A leucine on a helix, flanked by a tyrosine and several charged side chains, marks the site on this target, a bacterial transcriptional repressor.

Target sequence: MQYRNTRQRKIVLEAVQEHHDHPSADQIYLEIRAKDPRISRGTVYRNLNILSEEGQITHVKVPGADRYDCRTDFHYHLICTGCGAVCDAPFSYDPTPDKTIAAESGYRITRHRMIFEGVCPACQKAGHEK

The starting design, an 80-residue minibinder: GLARVAREMRELLRRHGARSKHDMSEEARRRLMRLAVVLVDEGESEEAQRVARRIGRWMSHPEDVEELIREVEALERELQ

That leucine is the target's L30. The binder's second helix lies across it and reaches the target loops around G64 and C83, while its third helix meets the target's Q27 and A34. Each trial alters the template, meaning the best design so far, and is compared with it. Every structure, gain, loss and unchanged result here is computed rather than measured.

What does M33L do in the binder's second helix? It is predicted to be advantageous. Methionine rests against the target's D26, Q27 and L30, whereas leucine only grazes S24, D26 and L30, and binder A36 now settles against target L30. The shorter side chain may let the helices fit together better. M33L enters the template.

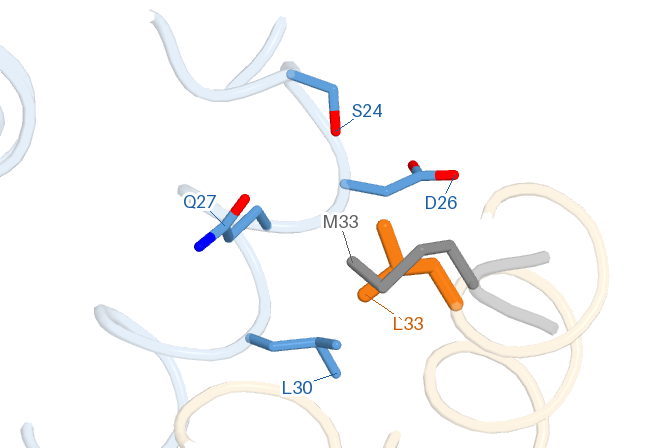
M33L, with the old side chain gray, the new one orange, and target residues S24, D26, Q27 and L30 blue. The close-ups each come from a single predicted structure, whose polar contacts are dashed; the text goes by what most predictions agree on, which may be fewer bonds.

How does A36G/R53Q, spanning the second and third helices, fare? Predicted affinity rises, and both substitutions are kept. Glycine gives up most of alanine's contact with target L30, and glutamine lies against target A34 as arginine did. Elsewhere, binder L33 and V37 gain packing on target Q27 and R41 respectively, and binder S60 gains a hydrogen bond to target D21. Neither substitution can be credited alone.

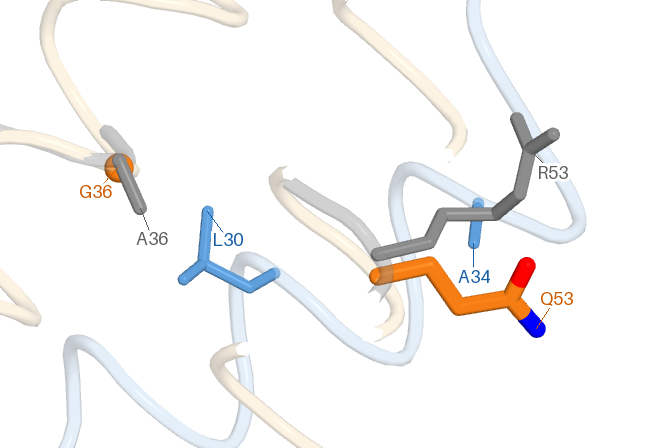
A36G/R53Q beside target L30 and A34.

What about V40M, farther along the second helix? It is predicted to be tolerated, with no real change, so the template stays. Methionine covers the same target residues, Y29, L30 and R33, though the backbone hydrogen bond to R33 disappears. Extra length seems to add nothing here.

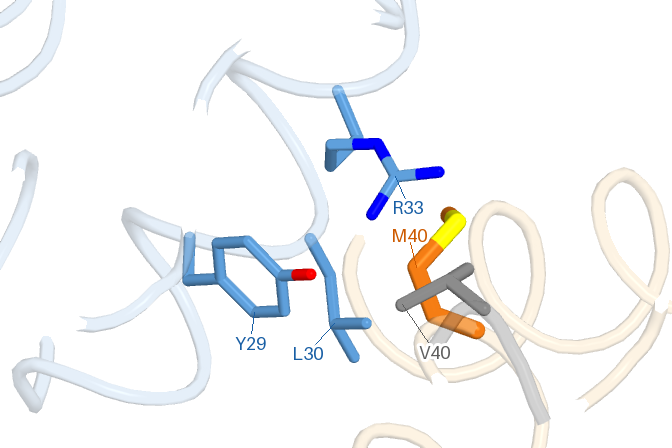
V40M with target Y29, L30 and R33.

What happens when L33A trims the binder's leucine? Predicted affinity falls. Alanine touches target D26 as well as Q27, but the binder shifts. Its H22 loses packing on target C83 and A122, and its E26 nears the like-charged target D21, although new contacts form with target C83 and A85. Leucine may be the better spacer, and it remains.

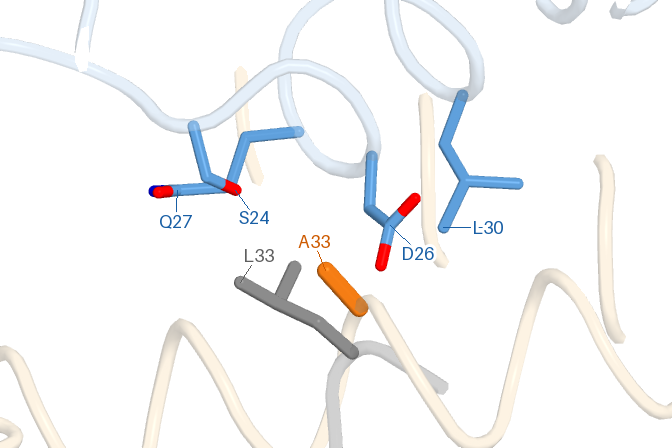
L33A among target S24, D26, Q27 and L30.

What follows from D41R, a charge reversal on the second helix? The result is a large predicted loss. Aspartate hydrogen-bonds to target Y29 and forms salt bridges with target R33 and R41. The binder's new arginine finds no lasting partner, probably because this positive patch repels it, and binder V37 also loses its packing on target L30.

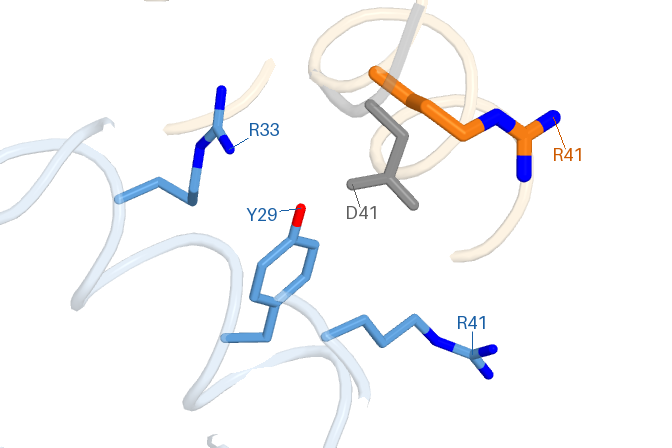
D41R facing target Y29, R33 and R41.

How does R30M/G56L, adding hydrophobic side chains to both helices, turn out? It is predicted to be harmful. Methionine keeps arginine's contact with target A65 but not G64. Leucine reaches target L30 and E31, but the hydrogen bond from glycine's backbone to target Q27 goes, as do those from binder S60 to target D21 and Q27. Its bulk may push the third helix away, though either substitution could be responsible.

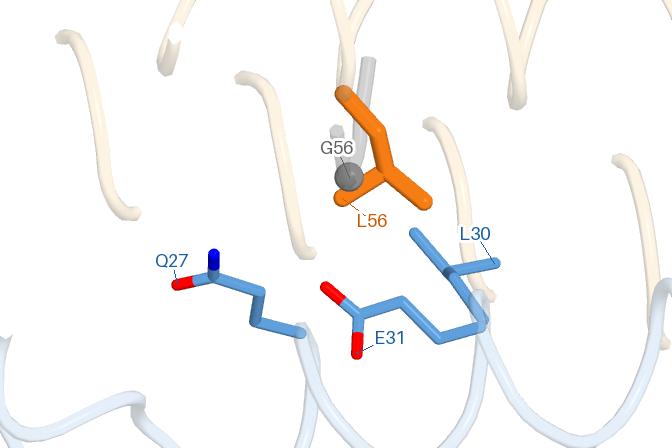
G56L near target Q27, L30 and E31.

What is the effect of S60D on the third helix? Predicted affinity falls sharply. Serine hydrogen-bonds to target D21 and Q27. Aspartate keeps the bond to Q27 but brings a negative charge close to target D21 and E31, so repulsion is the likely cause. Binder G56 also loses its backbone bond to target Q27.

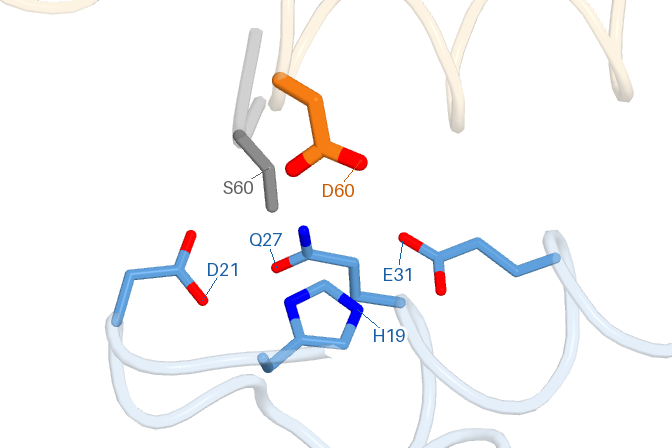
S60D with target H19, D21, Q27 and E31.

What if L33M/G36A restores two starting residues? This is predicted to be very damaging. Methionine again spreads over target D26, Q27 and L30, while alanine, like glycine, only brushes L30. Hydrogen bonds from binder G56 to target Q27 and from binder S60 to target D21 vanish, suggesting that added bulk on the second helix unsettles the third.

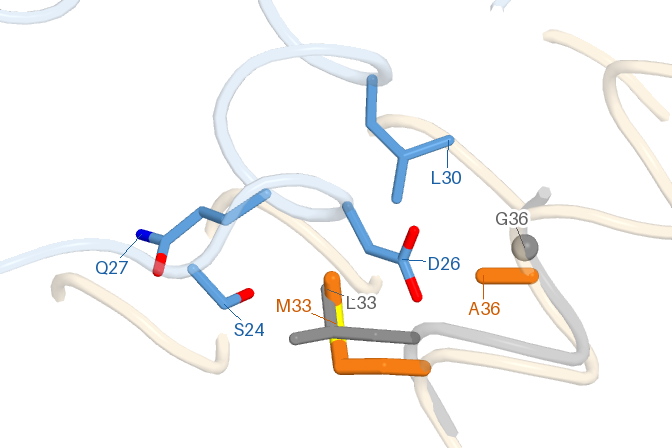
L33M/G36A beside target S24, D26, Q27 and L30.

What does G56A change on the third helix? It brings a predicted gain and joins the template. Alanine preserves the backbone hydrogen bond to target Q27 and adds packing against target L30. A methyl group seems small enough to fill the space without displacing its neighbors, and alanine generally suits a helix better than glycine does.

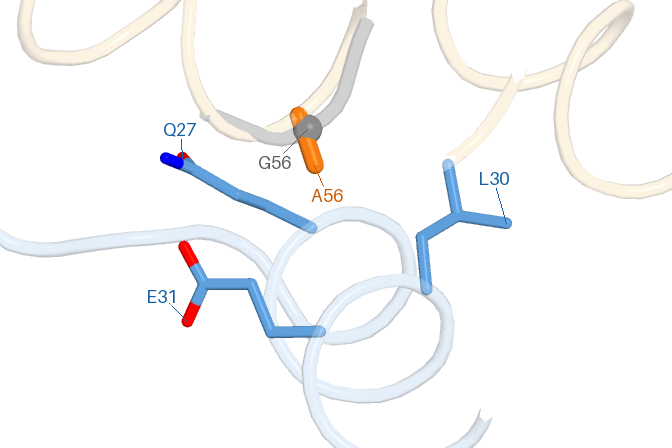
G56A with target Q27, L30 and E31.

Where does E26P/A56D, with a substitution in each of these helices, lead? It leads to a large predicted loss. The template's E26 lies against target G84 and its A56 against target L30, but the variant cannot be placed reliably. Proline may disturb the helix, or aspartate may be ill suited to a hydrophobic neighbor; the trial cannot separate these possibilities.

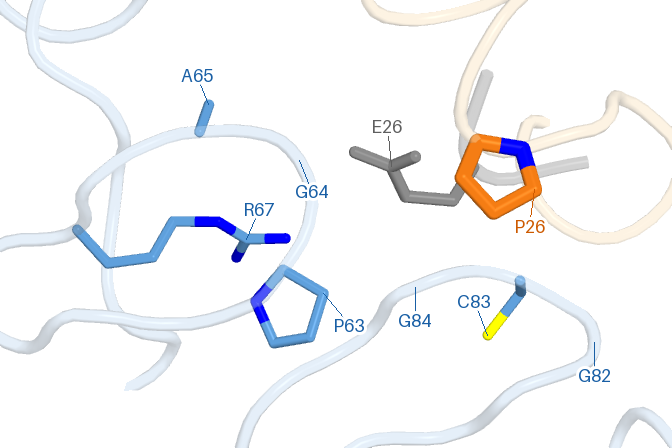
E26P near target G64, R67, C83 and G84.

How does the third helix take A52F? The substitution is predicted to be highly harmful. Alanine only skims target L30, and with phenylalanine no dependable binding arrangement emerges. The ring may simply lack room, though there are no new contacts to confirm this.

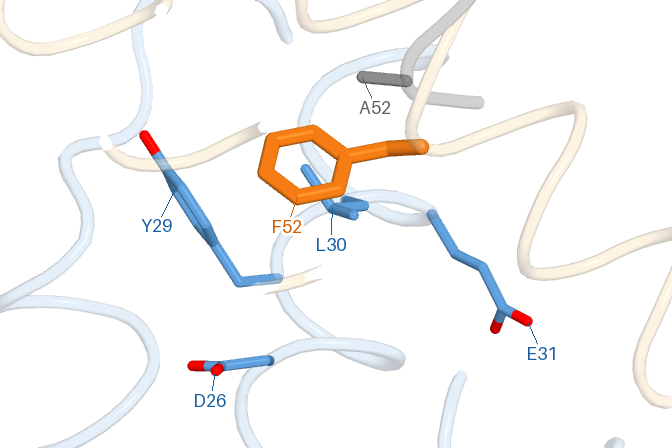
A52F laid onto the earlier design's pose, with target D26, Y29, L30 and E31.

And M59L, on the same helix? Predicted affinity drops steeply. Methionine makes only glancing contact with target D21 and Q27, and leucine holds none steadily. Binder D41 loses its salt bridge to target R33, which gains a hydrogen bond from binder Q49, and binder S60 lets go of target D21. Methionine's own contacts hardly explain so large an effect; it may help position its neighbors.

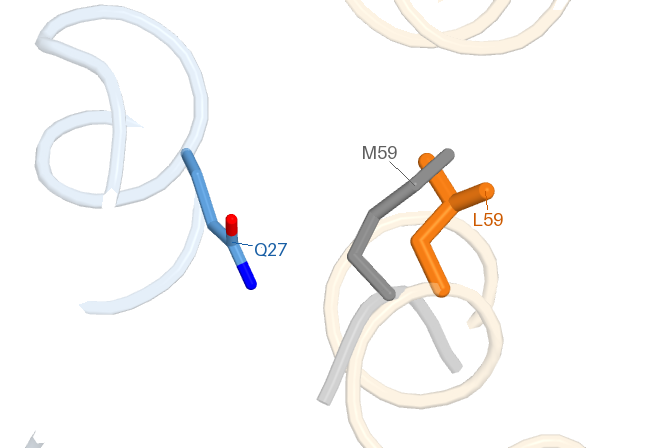
M59L beside target Q27.

What comes of R29N on the second helix? It is predicted to be harmless but no improvement, so the template is unchanged. Arginine leans on target C83 and hydrogen-bonds to its backbone, yet sits near the positive target R67. Asparagine scarcely reaches C83, so lost contact and relieved repulsion may cancel.

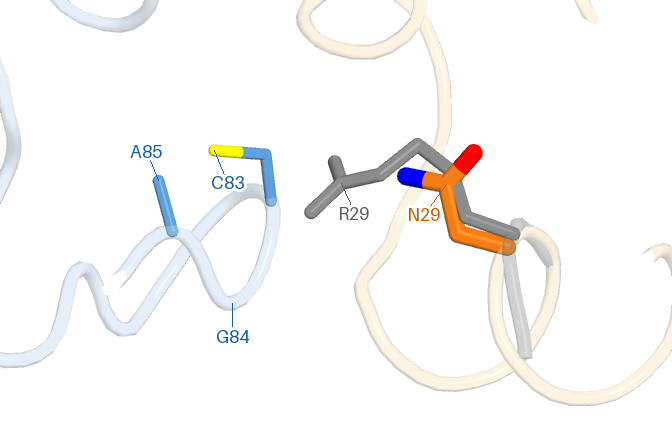
R29N with target C83, G84 and A85.

What does V37N do in the middle of the second helix's contact face? It is predicted to be severely damaging. Valine nestles against target D26, Y29 and L30, whereas the asparagine variant has no trustworthy placement. Burying a polar amide against tyrosine and leucine is probably costly.

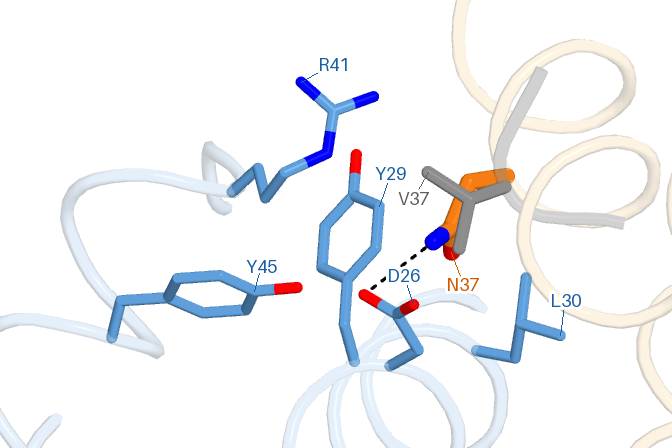
V37N among target D26, Y29, L30, R41 and Y45.

How does E26V, earlier in that helix, compare? It gives a predicted loss. Glutamate rests on target G84, while valine makes only faint contact with G64, G82, C83 and G84, and binder R30 slips off target A65. A short, branched side chain may fit these loops less well.

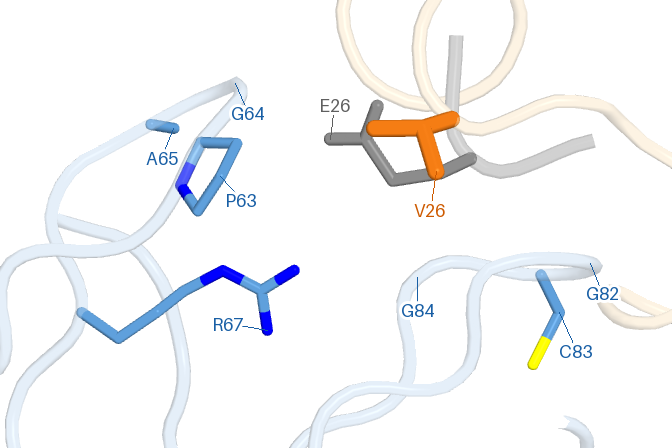
E26V near target G64, A65, G82, C83 and G84.

What about R34Q, also on the second helix? Predicted affinity holds about level, and the template stands. Arginine and glutamine alike only graze target D26, which suggests a peripheral position.

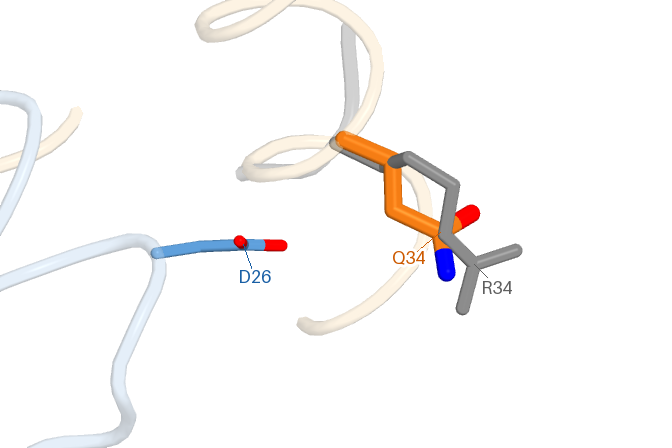
R34Q beside target D26.

The best design overall carries M33L/A36G/R53Q/G56A. It shows a large predicted gain over the start, and its interface is modelled with confidence.

Its sequence: GLARVAREMRELLRRHGARSKHDMSEEARRRLLRLGVVLVDEGESEEAQRVAQRIARWMSHPEDVEELIREVEALERELQ

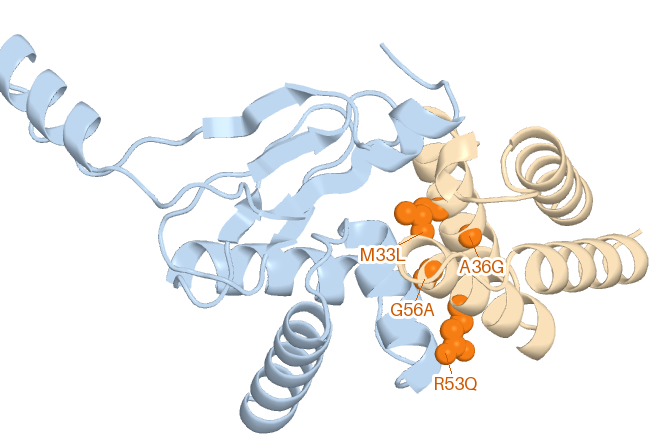
The final complex, with the target pale blue, the binder pale orange and side chains that differ from the start as orange spheres.

The predictions favor a binder that fits closely around the target's L30 and matches the charges on either side. On the second helix, that means hydrophobic V37, valine or methionine at 40, a mid-sized leucine at 33, and acidic D41 facing the target's Y29, R33 and R41. On the third, they favor small A56 against target L30, methionine at 59, and neutral S60 bonding to target D21 and Q27. Binder G36 and Q53 are supported only in combination with other changes. Toward the target's loops, binder H22, E26 and R30 supply contacts, with glutamate preferred to valine at 26, while binder positions 29 and 34 accept neutral amides.

The predictions disfavor a positive charge at binder position 41, a negative one at 60, a polar residue at 37 and a large ring at 52. Bulk or charge at 56 and proline at 26 also look risky, though each appears only alongside another substitution.